The target was a polyketide cyclase from Halobacteria.

Target sequence: MVDERLTDGVRIGQLLASELSGNEGRLRSLTLADADPDVEPTPDGALAYRVVRGGENDGDLVAEAYVQPDRLRIEFVVAPDAAADAAGEADLRVRPKAVRPPRTLVFVEDGAQVKRALPAFEAVVDAIGEEQ

Starting nanobody, numbered sequentially along the chain: QVQLQESGGGLVQPGGSLRLSCAASGFTFRSYDMSWVRQAPGEGREWVSSILSYRGSTYYADSVKGRFTIARDNVKNTLYLLMDSLKSDDTAVYYCAKHSYDYKGEEYDEYWGQGTQVTVSS

Computed backbone of the complex, before any changes:
């Protein structure tokens, strides 16, 4: 194989889900909600799962994960500036989403980038805890 | 094709109430966050309120908090804006909006209805 990069958005999304679900450290308060095991990617992004803080059925929304054919898009719905700063420091592609309330988009464009997205989740969890 | 059609606007007195509706078709309504925006004559568009697909969480511009209520009916694919205690500053054309992300261009497309006029005057 000449191309060893993992760029399948669904698979990237599964890798991130595994990192979040198995996390016993700073991200232990996060759980996945509304996971679609049969998700098929779309150009606009298909919802693969939500990331919530607290219980799966009554948790507060932190982020949504959308799968595109060749990448994962994470939409942080709380603490968007903290997410943007942390993801940018990890050299991930970051874009603002000009909606209200504002969101920060973080793209995970290959499998090697999956763990580099974790600092953005950590920054958001820290910010939420400070503003309770 | 995404289609949004607003209705329910009209002429009301200050302090009055209106209910706006937005009939949606051409997409899986329950899966999308939806917004109301408004545009007064000669002004840019102003965000009014949003409702998320996740648990129906609602958000409001400061200028309308406590007076307006956004709601959705995922069975009828309809977005609502319940407006109470209307003021002359609320006079505008009101649009419902659905946001999309164009994968190829990394740009956001917004889909808008034709709008419904709300006029608040004595």
């Amino acid at each position: 194989m000449v191309d060893e990069r993992l760029t399948d958005g669904v698979r990237i999304g599964q890798l991130l889900a595994s990192e979040l679900s198995g996390n016993e450290g700073r991200l232990r308060s996060l759980t996945l909600a509304d996971a679609d095991p049969d998700v098929e990617p779309t150009p606009d992004g298909a919802l693969a799962y939500r990331v919530v803080r607290g219980g799966e059925n009554d948790g507060d929304l932190v982020a949504e994960a959308y799968v595109q054919p060749d990448r994962l898009r994470i939409e942080f719905v709380v603490a968007p500036d903290a997410a943007a700063d942390a993801a940018g420091e990890a050299d991930l592609r970051v874009r603002p989403k000009a909606v209200r309330p504002p969101r920060t988009l973080v793209f995970v464009e290959d499998g090697a980038q999956v763990k580099r997205a974790l600092p953005a989740f950590e920054a958001v969890v820290d910010a939420i805890g400070e503003e309770q | 094709q995404v289609q949004l059609q607003e209705s329910g606007g009209g002429l009301v007195q200050p302090g009055g109430s209106l209910r706006l509706s937005c009939a949606a078709s051409g997409f899986t309504f329950r899966s999308y966050d939806m917004s109301w925006v408004r545009q007064a004559p000669g002004e840019g568009r102003e965000w009014v309120s949003s409702i998320l697909s996740y648990r129906g969480s609602t958000y409001y511009a400061d200028s309308v908090k406590g007076r307006f209520t956004i709601a959705r009916d995922n069975v009828k694919n309809t977005l609502y804006l319940l407006m109470d205690s209307l003021k002359s500053d609320d006079t505008a054309v009101y649009y419902c909006a659905k946001h999309s992300y164009d994968y190829k261009g990394e740009e956001y497309d917004e889909y808008w209805g034709q709008g419904t006029q709300v006029t608040v005057s004595s």

Every structure and every effect on binding described here came from computation rather than experiment.

Round 1 mutated the nanobody's CDR2, Y to S at position 54 and R to G at position 55, and predicted binding was reduced. Neither parent nor variant could be placed reliably on the target, so no contacts explained the loss.

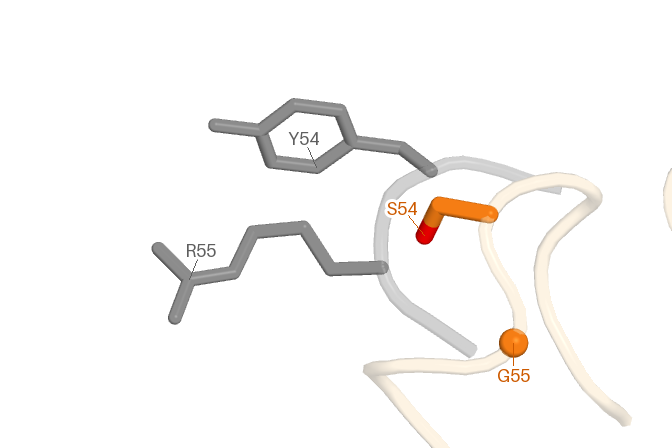
Y to S at position 54 and R to G at position 55, with the parent overlaid on the new pose, old side chains gray, new ones orange and no target residue (otherwise blue) near enough to draw. Here and below, any dashes link polar atoms that lie close in one sampled model; the description keeps to bonds found in a majority of the models.

In round 2, S to F at position 50 in CDR2 gave a poorer predicted binder. The pose was still uncertain, leaving the cause open.

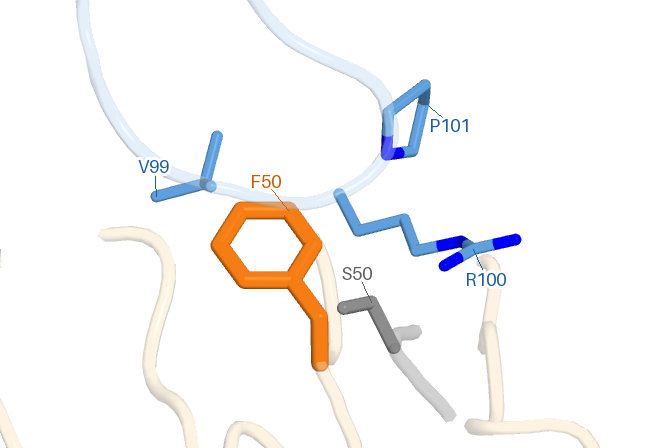
S to F at position 50, with target V99, R100 and P101.

Round 3 tried E to D at position 106 in CDR3, and computed binding went up. A defined pose emerged, with D106 forming salt bridges to target R71 and R93. Since the charge was unchanged, the shorter side chain presumably placed its carboxylate better. This variant became the parent.

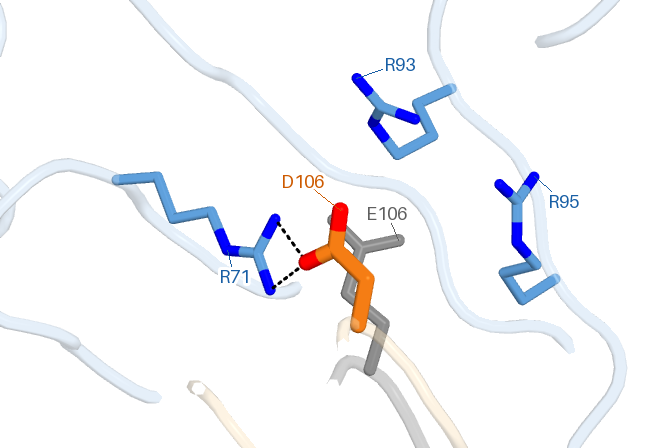
E to D at position 106, with target R71, R93 and R95.

Round 4 combined Y to F at position 54 with D to E at position 106, and was predicted to destabilize the complex. Binder Y54 had rested against target R50, V52 and L61 and hydrogen-bonded to the G59 backbone. The variant gave up both that tyrosine's hydroxyl and the new aspartate, and its pose became uncertain. Either loss could have contributed.

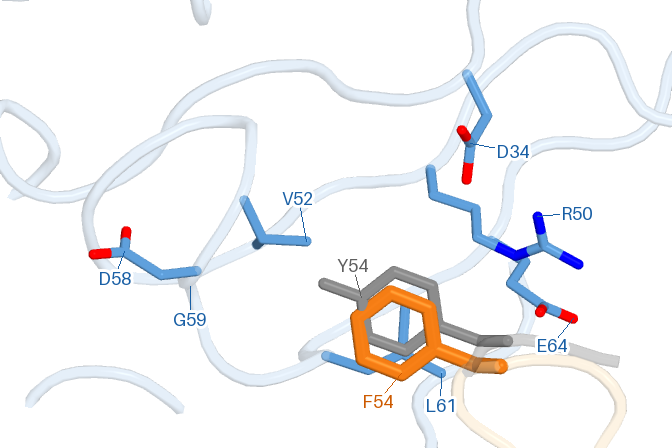
Y to F at position 54, with target R50, V52, G59 and L61.

Round 5 made two CDR3 mutations, Y to W at position 108 and E to Y at position 110, and predicted binding improved greatly. Y108 had lain against target K97 and V99, whereas W108 only grazed A98. Position 110, previously without a stable partner, now set a ring against target V99 and hydrogen-bonded to the R100 backbone. Binder Y101 also engaged target R71 and R95, and binder D109 paired with R95, while D106 lost its bridge to R71. The gain may have reflected this wider rearrangement, and both mutations were carried forward.

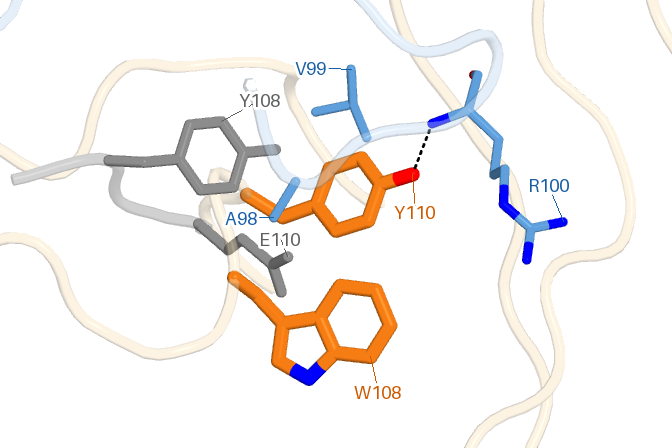
Y to W at position 108 and E to Y at position 110, with the parent overlaid on the new pose beside target A98, V99 and R100.

Round 6 changed D to Q at position 33, L to F at position 52 and Y to M at position 111, one in each CDR. Computed binding fell sharply, and no reliable pose remained. Binder D33 had formed a salt bridge with target R103, despite the like charge of E64 nearby, while L52 and Y111 had only brushed target R103 and D44, respectively. Losing the bridge was a plausible cause, but was not tested separately.

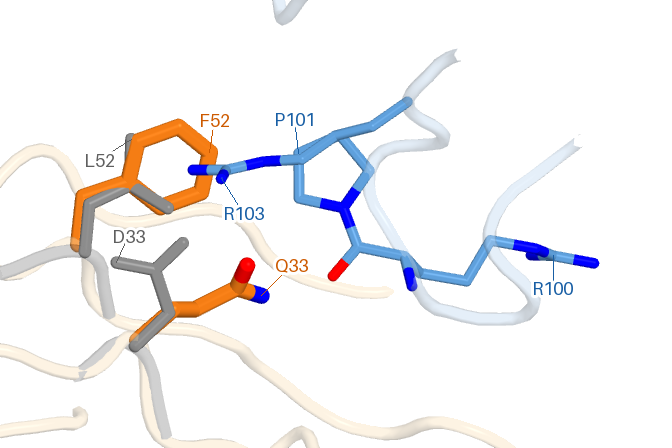
L to F at position 52 and D to Q at position 33, overlaid on the parent's pose beside target R100, P101 and R103.

In round 7, Y to G at position 101 and K to D at position 104, both in CDR3, reduced predicted binding. Y101 had packed against target D44, R73, R95, L105 and F107 and hydrogen-bonded to R71, whereas glycine offered only a backbone hydrogen bond to R73. Position 104 had no lasting contact either way, making the missing ring the likelier cause.

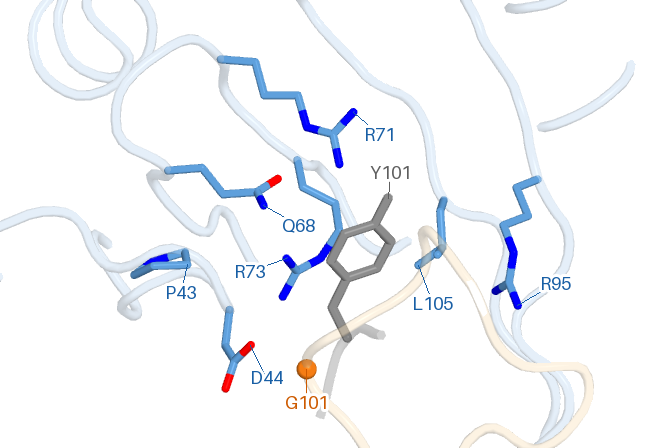
Y to G at position 101, with target D44, R71, R73, R95 and L105.

Round 8, H to P at position 99 in CDR3, left predicted binding essentially unchanged, and the parent was kept. Histidine had leaned on target V99, while proline only skimmed K97 and V99. Binder W108 picked up packing against V99, perhaps offsetting this and binder Y101's lost contacts with target R95 and L105.

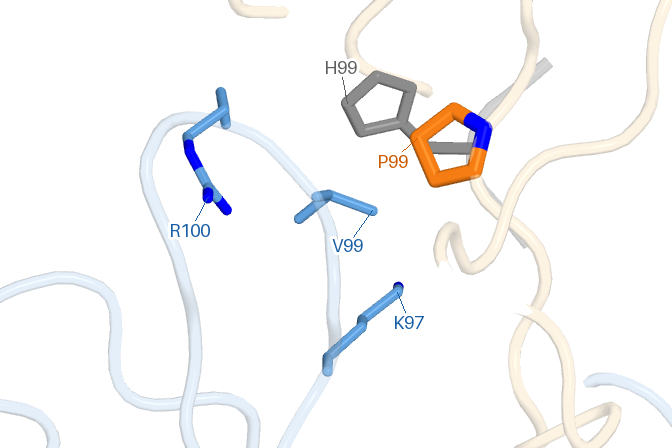
H to P at position 99, with target K97, V99 and R100.

Round 9 brought together S to N at position 50, Y to F at position 54 and Y to I at position 103, giving a much poorer predicted binder. N50 preserved the hydrogen bond to the target's R100 backbone. F54 kept its packing but, lacking a hydroxyl, lost the bond to target G59. I103 gave up light contacts around target D44 and R71, and binder Y59 and Y101 came away from target P101 and R95, respectively. Several small losses may have added up.

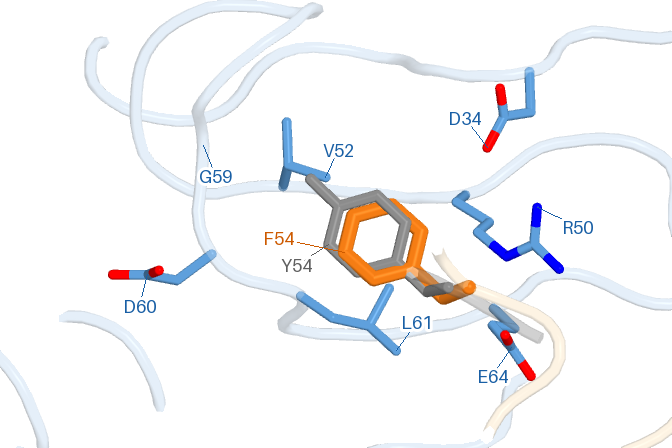
Y to F at position 54, with target R50, V52, G59 and L61.

With round 10's Y to W at position 54, H to M at position 99 and Y to H at position 111, computed binding dropped steeply. W54 also kept the packing without the bond to target G59. M99 lay against target K97 and V99, and H111 lost a glancing contact with D44. Binder Y101 shed much of its packing, and new salt bridges from binder K98 and D106 to target D44 and R71 apparently could not compensate.

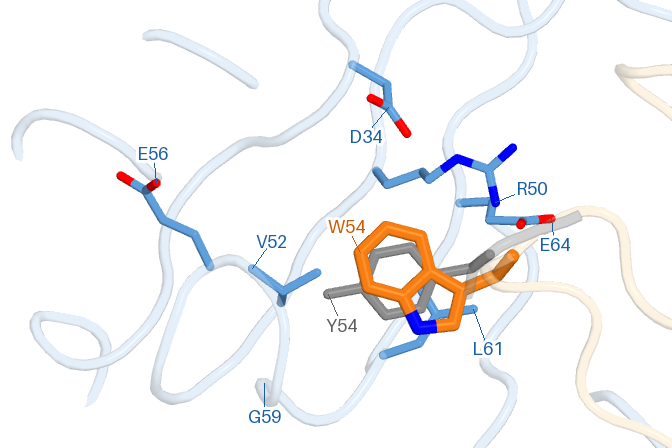
Y to W at position 54, with target R50, V52, G59 and L61.

Round 11 introduced S to G at position 53, Y to I at position 101 and D to E at position 109, and was predicted to destabilize the complex severely. G53 lost serine's hydrogen bond to target R50, and I101 retained packing only with target R73 and L105. Binder D109 had bridged to target R95, packed against K97 and A98 and hydrogen-bonded to the A98 backbone. Glutamate held none of these contacts, although its share of the damage could not be separated here.

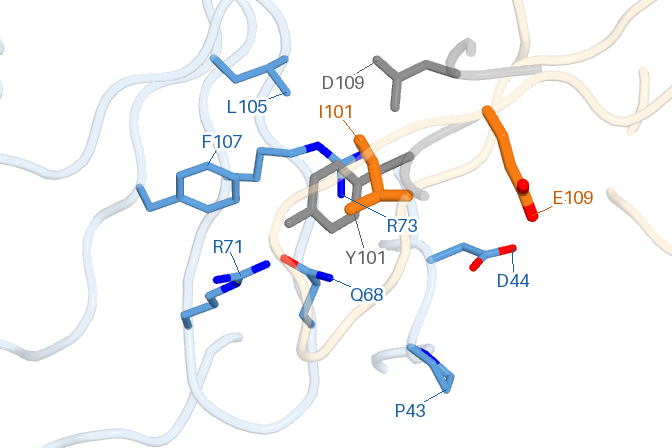
Y to I at position 101 and D to E at position 109, with target D44, R71, R73, L105 and F107.

Round 12 made D to E at position 109 alone, and predicted binding was greatly reduced. The aspartate's contacts vanished again, as did binder Y110's hydrogen bond to target R100. One extra methylene was enough, suggesting that this site depended on exact reach and that charge alone would not do.

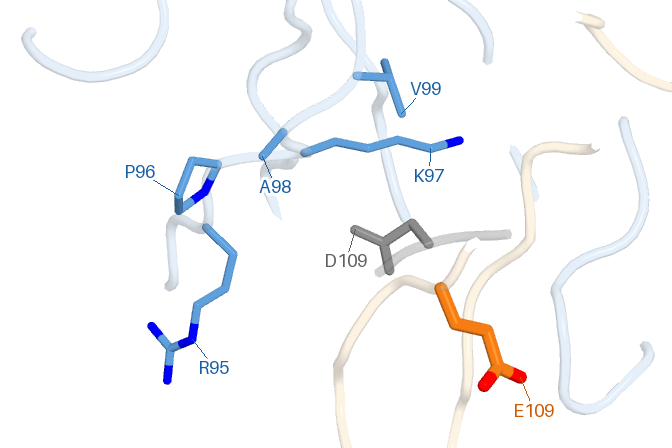
D to E at position 109, with target R95, K97 and A98.

In round 13, K to D at position 104 made no appreciable difference to computed binding and was not retained. Neither side chain engaged the target steadily, which pointed to position 101 as the source of round 7's loss.

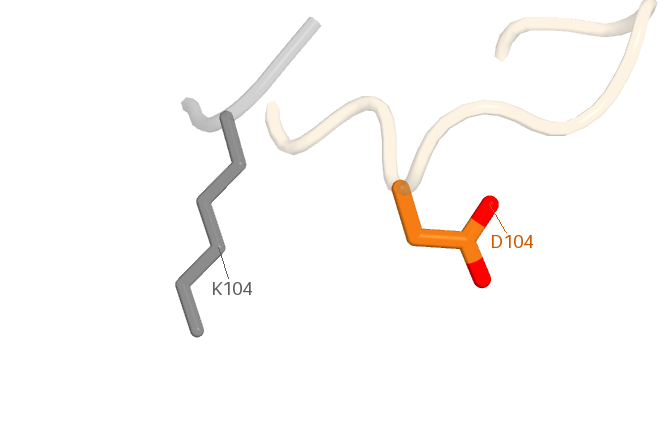
K to D at position 104, with the parent overlaid on the new pose and no target residue within drawing range.

Round 14, R to Q at position 30 in CDR1, yielded a poorer predicted binder. Neither residue had a persistent target partner, so the contacts did not explain this.

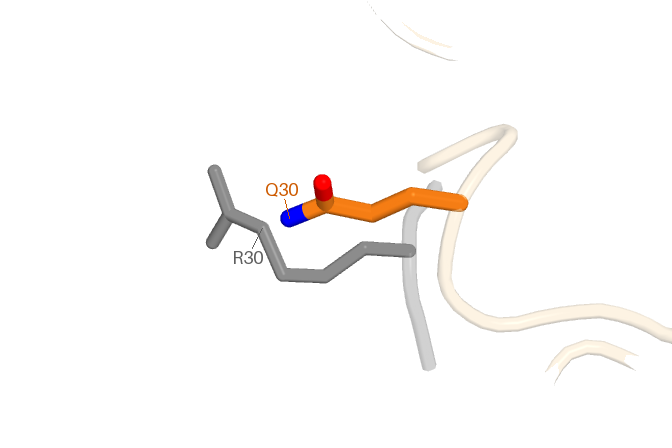
R to Q at position 30, with no target residue near enough to show.

Round 15 paired R to G at position 55 with D to E at position 109, and computed binding went down heavily. Binder R55 had lain along target D58 and hydrogen-bonded to the D58 and G59 backbones, but the variant had no dependable pose. Because E109 was damaging alone, the cost of removing the arginine remained unknown.

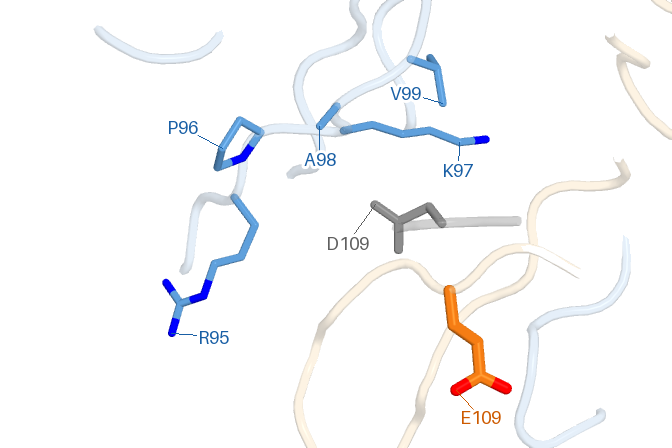
D to E at position 109, with target R95, P96, K97, A98 and V99.

Round 16 combined H to P at position 99, Y to G at position 101 and Y to N at position 103, and was predicted to stabilize the complex. G101 traded the ring's broad packing for a backbone hydrogen bond to target D44. P99 lightly touched target D44, K97 and V99, and N103 grazed R95. Binder K98 gained a salt bridge to target D44, and W108 settled against target A98 and V99. Proline alone had been neutral and glycine apparently costly, so the three mutations probably reshaped CDR3 cooperatively. All were kept.

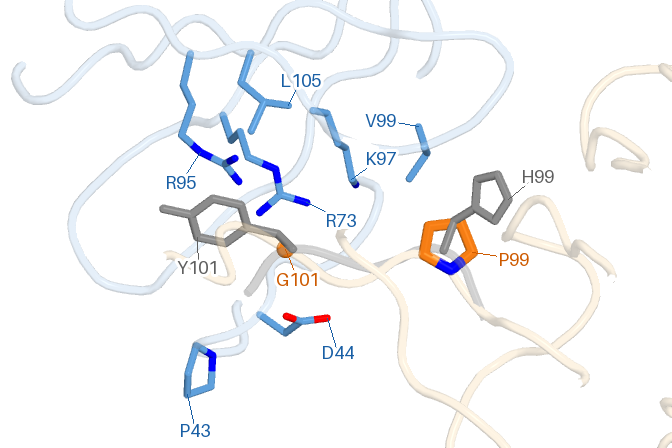
Y to G at position 101 and H to P at position 99, with target D44, R73, R95, K97 and V99.

The round 16 design, which also carried the mutations of rounds 3 and 5, was the best overall. It had a confidently modelled interface and was a far better predicted binder than the start.

Final sequence: QVQLQESGGGLVQPGGSLRLSCAASGFTFRSYDMSWVRQAPGEGREWVSSILSYRGSTYYADSVKGRFTIARDNVKNTLYLLMDSLKSDDTAVYYCAKPSGDNKGDEWDYYWGQGTQVTVSS

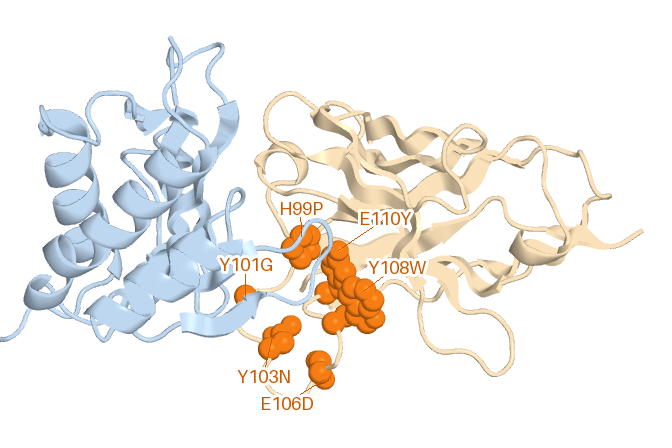
The final complex, with the target pale blue, the binder pale orange and side chains that differ from the start as orange spheres.

Taken together, the predictions favored a CDR3 that met the target's basic residues with short acidic side chains. Binder D109 against target R95 and A98 had the clearest support. Aspartate also outperformed glutamate at position 106, although in the final model it was the unmutated binder D102 that bridged to target R71, R93 and R95. Aromatic W108 and Y110, favored as a pair, covered the target's A98 to R100 loop, while binder K98, Y111 and the G101 backbone held target D44.

Outside CDR3, the favored designs kept Y54, whose ring packed against target R50, V52 and L61 and whose hydroxyl could reach G59. They also kept binder S50, S53 and R55 for hydrogen bonds and D33 opposite target R103, though the evidence here came mostly from combined mutations. The predictions argued against glutamate at binder position 109, phenylalanine at 50 and glutamine at 30, and against removing the ring at 101 without the accompanying mutations at 99 and 103.